# An antibody Fv against the IS66 accessory protein TnpB

A methionine on one of the target's helices anchors this site, touched by both the heavy and light chains of the starting antibody. The target is the IS66 family insertion sequence element accessory protein TnpB, possibly just one domain of it.

Target sequence: MILSSAIRAYVYAEAVDMRKSIDALGQIVAMSMGLNPLSGHVFVFIARRRDKAKLLVWDRHGFWVLYKRLERGRFADPARLAGNGIAMSELVAWLDGIDLSRVKRLPAVTASMVA

Starting Fv: VH: QVQLQESGPGLVKPSETLSLTCTVSGGSNSLRPFLWGWIRQPPGKGLEWIGSIYYSGSTYYNPSLKSRVTISVDTSKNQFSLKMNSMTAADTAVYYCAREISDFGPDSGRIIPGGAVYWGQGTLVTVSS VL: QSALTQPPSVSGAPGQRVAISCTGSSANINDGNFAHWYQQLPRTAPKLLIYGSKPFNSGVPDRFSGSQSGTSASLVITGLQPEDEADYFCQSIDSSTNAAVFGTGTKVTVL

Computed backbone of the complex, before any changes:
């Protein structure tokens, strides 16, 4: 059984200079997003040209930063993803260049209906 | 820049209800998507968290105060409020409003106040004997 | 009562190192639940100083730091300055009640 819904990705709506330190990114999470940078959730920051992204995540002992640069094209507009967070599967799709605003999801089904 | 300002009476009679309002100004979206809290400090003493409200209306209260506290939000006015019933001399304190860090958003069904990032100036409330 | 325990006061001369302890329980201070620290200057609102183990923002001097082990946290001020004279409070979350809990407070006096 996969429990991917326990960890979410939170996308910051404003563009961020990719030279910001781990501590500066964590401050954006706390100050601007109002969320705990130590929560274990993934926080996503996007360059103005949307060709670069940094993912900040806490793992009990420290911060990881995953840094992706597109050699061609742009990530979809992050403002549409800001809010209550997205599933990790959605984050992976967005990092592959998929525009999540154009994706149709399967309807949710209550598990008690499965025999 | 986010600014918070408490308003309300500075003097409350014993057994009456305290009513305070916090007005939030500055920033591009003053109440959304943040957690807002009330914290008090009796003169010369420590800090006590009273409760918090998410911009969408979900509330959390200090268990020791829960029976007499109500926190509400009015997003159209960028305000949130505190009502505390049955005031006594022990409730004399400086009352602060604050914007708080949350570990989880309201959709997770859990809001945990983690730290108060912005504070109002505080308002002294005296309960007369 | 779930208040975090702090010494009522500590003192030091300018340039000295001082440490403030904050003692809780496994429900409020542990590997996954950090204590945070506030500075309160006389007649002002508290200010978030340390979030987890590090200065909250660039406005907090590097001489302030936090650490945590077991059910205890510590605020350390190296190179104590006269302007550091203030009250200091720790804060964590009590996992059994999901409530914010403040420490009892410590007055730092600069000699």
């Amino acid at each position: 059984m996969i429990l991917s819904s326990a960890i979410r990705a939170y996308v910051y709506a404003e563009a961020v200079d990719m030279r910001k330190s781990i501590d500066a990114l964590g401050q954006i999470v706390a100050m601007s997003m109002g969320l705990n940078p130590l929560s274990g959730h993934v926080f996503v920051f996007i360059a103005r040209r949307r060709d670069k992204a940094k993912l900040l995540v806490w793992d009990r002992h420290g911060f990881w930063v995953l840094y992706k640069r597109l050699e061609r094209g742009r990530f979809a507009d992050p403002a549409r993803l800001a809010g209550n967070g997205i599933a990790m599967s959605e984050l992976v799709a967005w990092l592959d260049g998929i525009d999540l605003s154009r994706v149709k999801r399967l309807p949710a089904v209550t598990a008690s209906m499965v025999a | 820049q986010v600014q918070l300002q408490e308003s309300g009476p500075g003097l409350v009679k014993p057994s009456e209800t305290l009513s305070l309002t916090c007005t939030v100004s500055g920033g591009s979206n003053s109440l959304r998507p943040f957690l807002w809290g009330w914290i008090r400090q009796p003169p010369g003493k420590g800090l006590e968290w009273i409760g918090s409200i998410y911009y969408s209306g979900s509330t959390y209260y200090n268990p020791s105060l829960k029976s007499r506290v109500t926190i509400s939000v009015d997003t159209s006015k960028n305000q949130f409020s505190l009502k505390m019933n049955s005031m006594t001399a022990a409730d004399t304190a400086v009352y602060y409003c604050a914007r708080e860090i949350s570990d989880f958003g309201p959709d997770s069904g859990r809001i945990i106040p983690g730290g108060a990032v912005y504070w109002g100036q505080g308002t002294l409330v005296t309960v007369s004997s | 009562q779930s208040a975090l325990t702090q010494p009522p006061s500590v003192s030091g001369a300018p340039g000295q190192r001082v440490a403030i302890s904050c003692t809780g329980s496994s429900a409020n201070i542990n590997d996954g639940n950090f204590a945070h620290w506030y500075q309160q200057l006389p007649r002002t609102a508290p200010k978030l100083l340390i979030y987890g183990s590090k200065p909250f923002n660039s406005g907090v001097p590097d001489r302030f730091s936090g650490s945590q082990s077991g059910t205890s946290a510590s605020l350390v001020i190296t190179g104590l300055q006269p302007e550091d004279e203030a009250d200091y409070f720790c804060q964590s979350i009590d996992s059994s009640t999901n409530a914010a809990v403040f420490g009892t407070g410590t007055k730092v006096t600069v000699l």

All structures and binding effects here are computed, and none is measured. Numbering is sequential along each chain. Antibody residues are marked heavy or light, and unmarked residues belong to the target. Each mutant is made from, and compared with, the best design so far.

## CDR-L3 and the heavy-chain loops

Q: Light S96, in CDR-L3, has no lasting contact with the target. What's light S96N likely to do to binding?

A: Likely nothing. Asparagine also stays clear of the target, so its amide presumably finds no partner. The starting design stays.

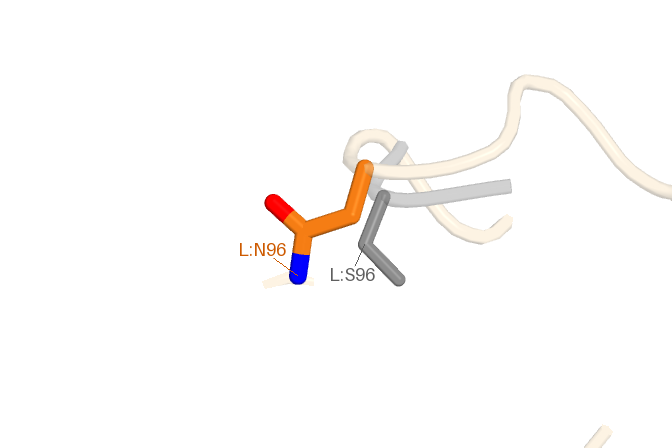
Light S96N has no target residue near enough to draw; close-ups show old side chains in gray, new ones in orange and target residues in blue. Dashes in these pictures mark polar contacts in a single prediction; the text counts only contacts that most of the models share.

Q: In CDR-H3, heavy S102 forms backbone hydrogen bonds with G34 and N36, while heavy D103 hydrogen-bonds to N36 and rests against it. Does heavy S102W/D103T help or hurt?

A: It hurts badly in the prediction, and the Fv cannot be placed reliably. Tryptophan may crowd the paired backbones, or threonine may fail to hold N36.

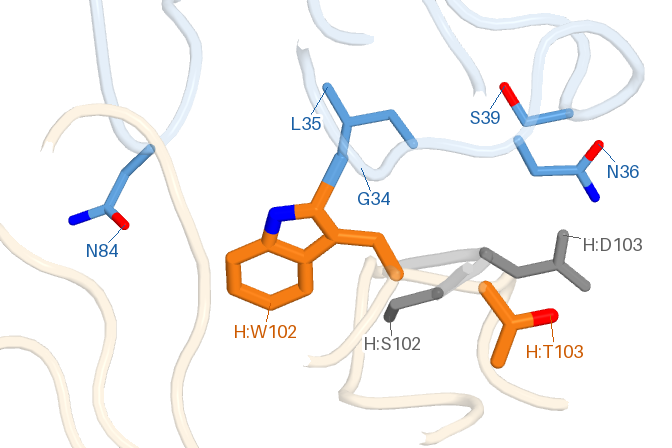
Heavy S102W/D103T beside G34, L35, N36 and S39.

Q: Also in CDR-H3, heavy R99 hydrogen-bonds to the backbone of M31, and heavy D107 makes no regular contact. Would heavy R99Y/D107S make the binder better?

A: Probably not; it looks far worse, with no dependable binding mode. Arginine's long, flexible side chain suits reaching a backbone oxygen, and tyrosine may not manage it. Heavy D107S could also contribute.

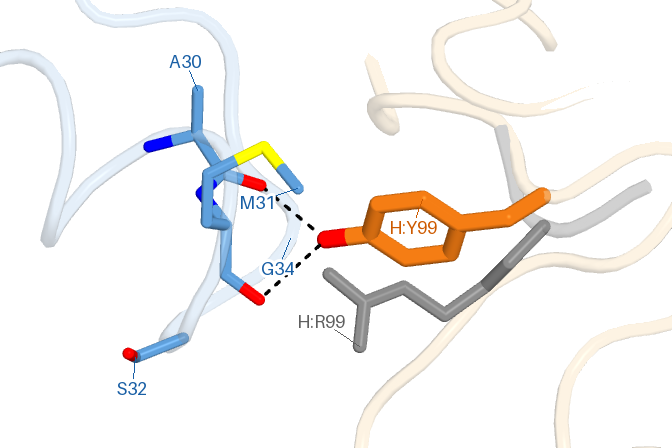
Heavy R99Y near A30, M31, S32 and G34.

Q: Heavy N29, in CDR-H1, does not consistently touch the target. Does heavy N29I weaken the interaction?

A: Yes, the predicted interaction weakens sharply, and its geometry becomes uncertain. Target contacts do not explain this, though asparagine may support a loop shape that branched isoleucine cannot.

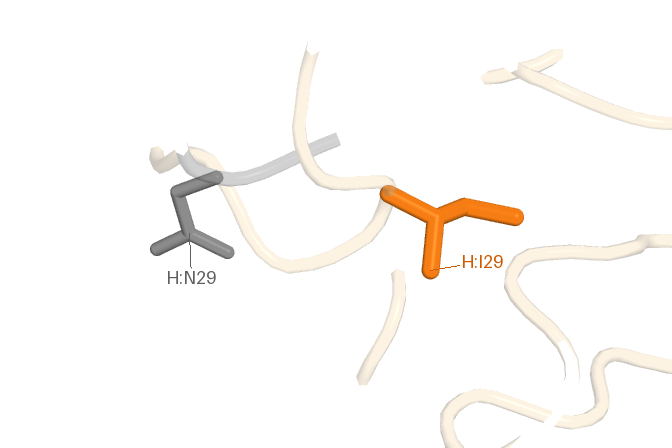
Heavy N29I, with no target residue close enough to draw.

## Aromatic contacts and the target helix

Q: Light F34, in CDR-L1, lies against L38 and W58. Does light F34W leave binding intact?

A: Yes, predicted binding is essentially untouched. Tryptophan meets the same residues, suggesting that this hydrophobic patch accepts a larger ring without rewarding it. The mutation is not kept.

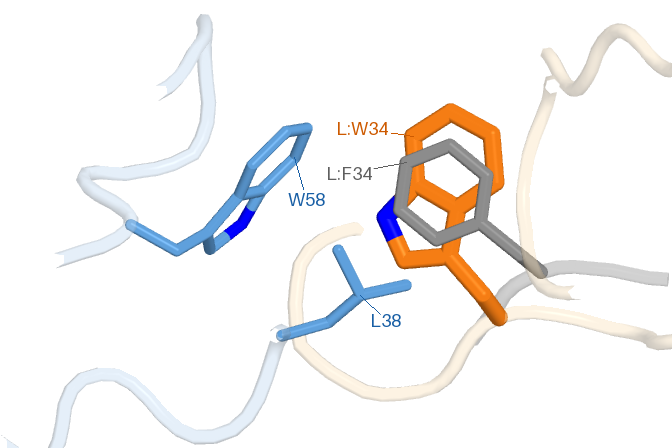
Light F34W next to L38 and W58.

Q: Heavy F104, in CDR-H3, contacts H41, and light F56, in CDR-L2, covers A30 and M31. What's heavy F104W with light F56R likely to do to binding?

A: Likely diminish it greatly, leaving no trustworthy model of the complex. Arginine brings charge to a nonpolar patch, and tryptophan may be too large beside H41. Either could be responsible.

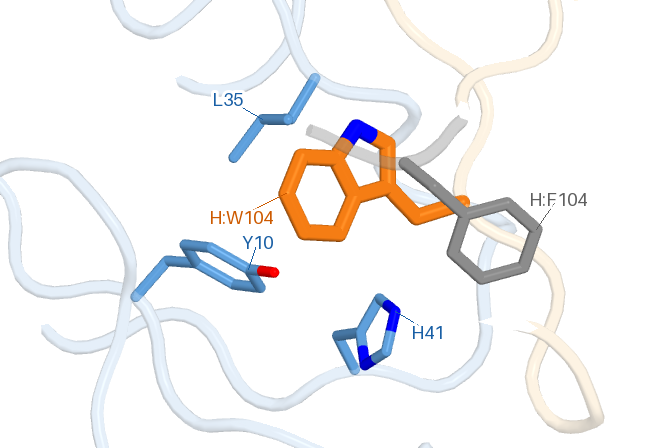
Heavy F104W with Y10, L35 and H41.

Q: Heavy F104 sits against H41, and heavy V117, late in CDR-H3, against M31. Does heavy F104Y/V117F help or hurt?

A: Neither, as modelled. Tyrosine keeps H41, and phenylalanine reaches both A30 and M31. Heavy I101 adds contact with G34, while heavy D103 gains S39 and a backbone hydrogen bond to H41. These additions bring no clear benefit, so the starting design remains.

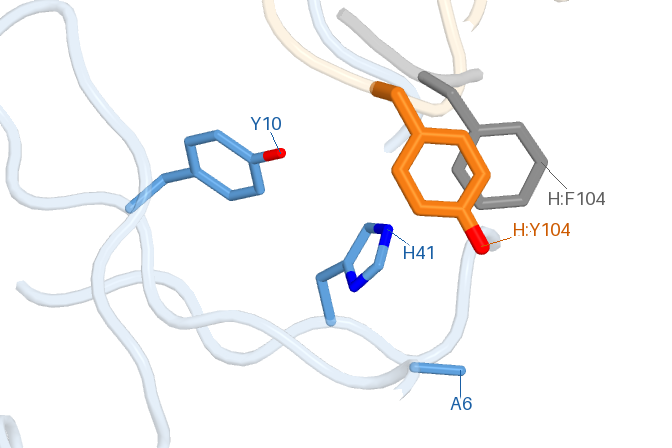
Heavy F104Y among A6, Y10 and H41.

Q: Light F34 contacts L38 and W58, while light K54, in CDR-L2, only grazes D23. Would light F34Y/K54L make the binder better?

A: Probably, yes, and this becomes the best design so far. Tyrosine keeps both contacts and adds a hydrogen bond to W58. Leucine settles against D23 and G26, where glycine's lack of a side chain plausibly leaves room. Neighbouring light P55 now touches D23 and hydrogen-bonds to Q27 through the backbone. The credit belongs to the pair.

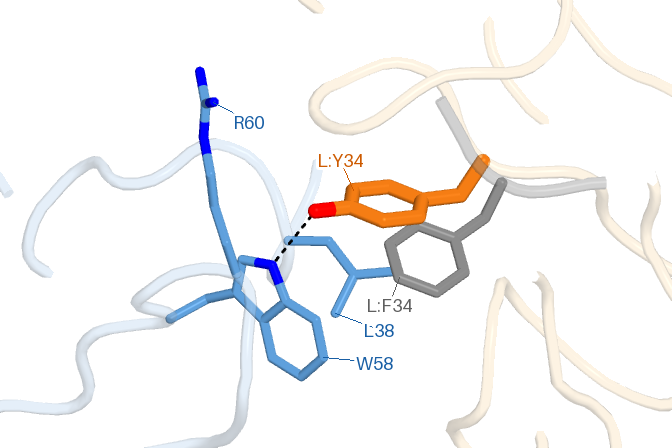
Light F34Y with L38, W58 and R60.

Q: Heavy S102 hydrogen-bonds to the G34 backbone, and light Y34 touches L38 and W58, hydrogen-bonding to the latter. Does heavy S102R with light Y34F weaken the interaction?

A: No, the computed interaction is essentially unaffected. Arginine preserves the backbone pairing and adds contact with L35, while phenylalanine keeps the packing without the hydrogen bond. That bond may matter little, or arginine may compensate. Neither mutation is kept.

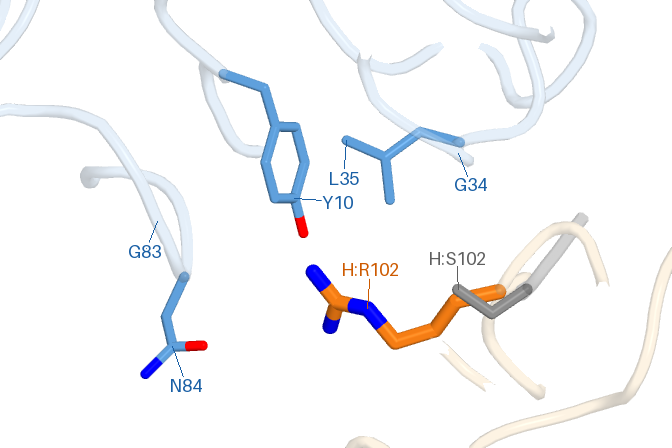
Heavy S102R near Y10, G34 and L35.

## The G34–S39 loop and the light-chain contacts

Q: Heavy F34, in CDR-H1, rests on the target's G34, and heavy D103 touches and hydrogen-bonds to N36. Does heavy F34S/D103P leave binding intact?

A: No, it severely impairs predicted binding, and no clear arrangement emerges. Serine removes a broad ring, while proline removes the carboxylate and constrains the backbone. Either change could loosen the hold on this loop.

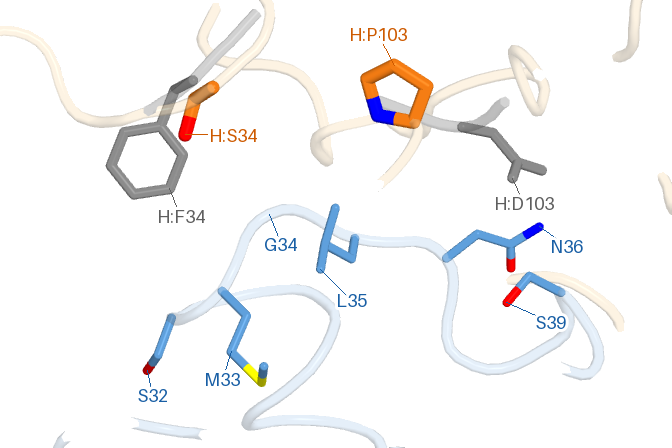
Heavy F34S/D103P along S32 to N36, with S39.

Q: Light L54 contacts D23 and G26, and light P55 contacts D23 and makes a backbone hydrogen bond to Q27. What's light L54A/P55R likely to do to binding?

A: Likely diminish it. Alanine loses hold of the helix, arginine merely brushes D23, and heavy F104 loses a contact with Y10. A close fit seems more useful here than an opposite charge near D23.

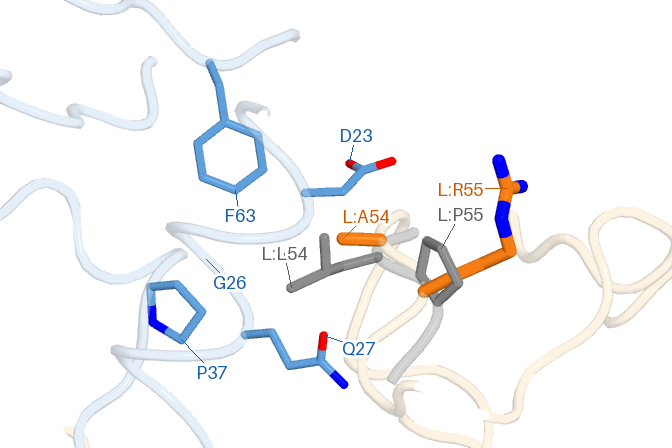
Light L54A/P55R with D23, G26, Q27, P37 and F63.

Q: Heavy D103 lies against N36 and hydrogen-bonds to it. Does heavy D103S help or hurt?

A: It is predicted to hurt. Serine only skims N36 and S39, and the hydrogen bond disappears. This lone mutation suggests that aspartate's reach and carboxylate suit the N36 amide, consistent with the poor threonine and proline mutants.

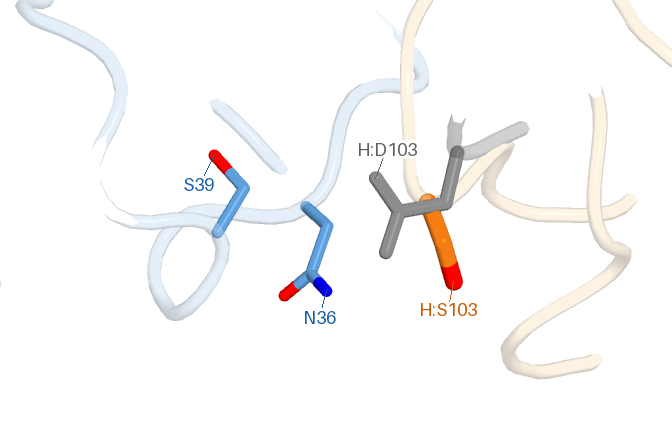
Heavy D103S beside N36 and S39.

Q: Light D31, in CDR-L1, just reaches R60, and light P55 engages D23 and Q27. Would light D31W/P55H make the binder better?

A: Probably not; it looks worse. Tryptophan lies against R60, but histidine makes no lasting contact, and light L54 trades D23 and G26 for F63. Heavy F104 loses Y10, although heavy G105 gains a backbone hydrogen bond there and heavy D107 meets N84. Proline may be what keeps CDR-L2 seated on the helix, though neither mutant replaces it alone.

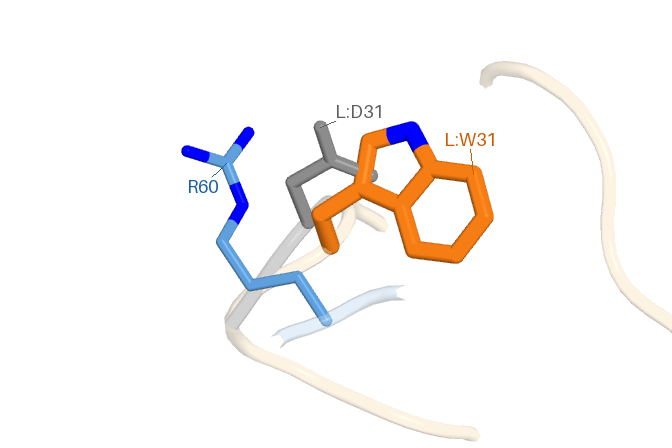
Light D31W next to R60.

## Around M31

Q: Heavy V117 now only grazes A30, and light N57, in CDR-L2, lightly touches Q27 and M31. Does heavy V117P with light N57H weaken the interaction?

A: No, the predicted interaction tightens, and both mutations carry forward. Proline just reaches A30 and M31, and histidine keeps the same faint contacts. Elsewhere, heavy F104 gains a backbone hydrogen bond to H41, heavy P106 meets A6, and heavy P113 meets N36. The benefit may be indirect, perhaps through the shape of CDR-H3.

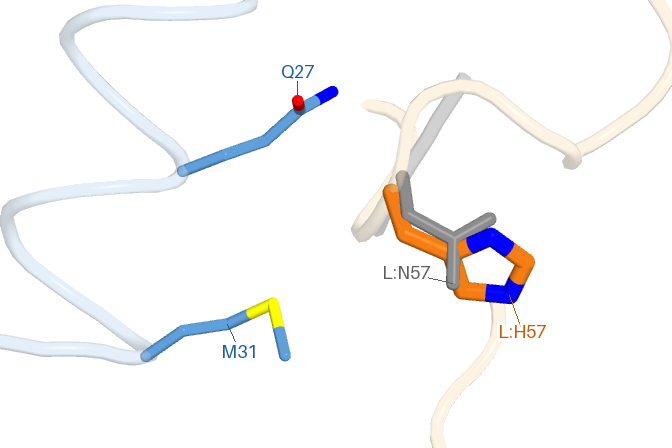
Light N57H near Q27 and M31.

Q: Light F56 covers A30 and M31. Does light F56L leave binding intact?

A: Yes, and it improves it in the model, so the mutation is kept. Leucine contacts M31, as does heavy P117 more firmly. Light L54 reaches P37, and light D31 forms a salt bridge with R60, while the new H41 bond and A6 contact are lost. A smaller hydrophobic side chain may let its neighbours settle closer.

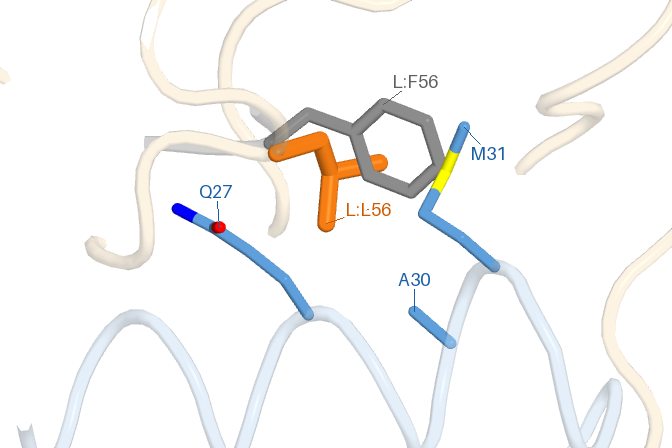
Light F56L with Q27, A30 and M31.

## What this target wants

The best design overall carries heavy V117P and light F34Y/K54L/F56L/N57H. It is predicted to bind far better than the start, with a confidently modelled interface.

Final Fv: VH: QVQLQESGPGLVKPSETLSLTCTVSGGSNSLRPFLWGWIRQPPGKGLEWIGSIYYSGSTYYNPSLKSRVTISVDTSKNQFSLKMNSMTAADTAVYYCAREISDFGPDSGRIIPGGAPYWGQGTLVTVSS VL: QSALTQPPSVSGAPGQRVAISCTGSSANINDGNYAHWYQQLPRTAPKLLIYGSLPLHSGVPDRFSGSQSGTSASLVITGLQPEDEADYFCQSIDSSTNAAVFGTGTKVTVL

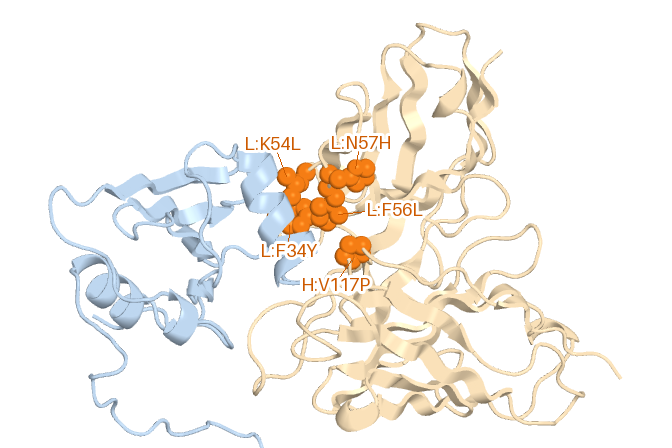
The final complex, with the target pale blue, the binder pale orange and side chains that differ from the start as orange spheres.

The predictions favor nonpolar packing around M31, from light L56 and heavy P117 and Y118, with heavy R99 and Y118 hydrogen-bonding to its backbone. Along the adjoining loop, they favor aspartate at heavy 103 for N36, supported by light Y51, heavy F34 and I101, and backbone pairing between heavy 102 and G34.

On the light chain, the models favor an aromatic ring at 34 for L38 and W58, leucine and proline at 54 and 55 against the helix, and aspartate at 31 facing R60.

They argue against heavy D103S and heavy N29I, each harmful alone. With less certainty, because the mutations come in pairs, they also discourage replacing heavy R99, heavy F34 or light P55, shrinking light L54, putting charge at light 56, or placing tryptophan at heavy 102 or 104.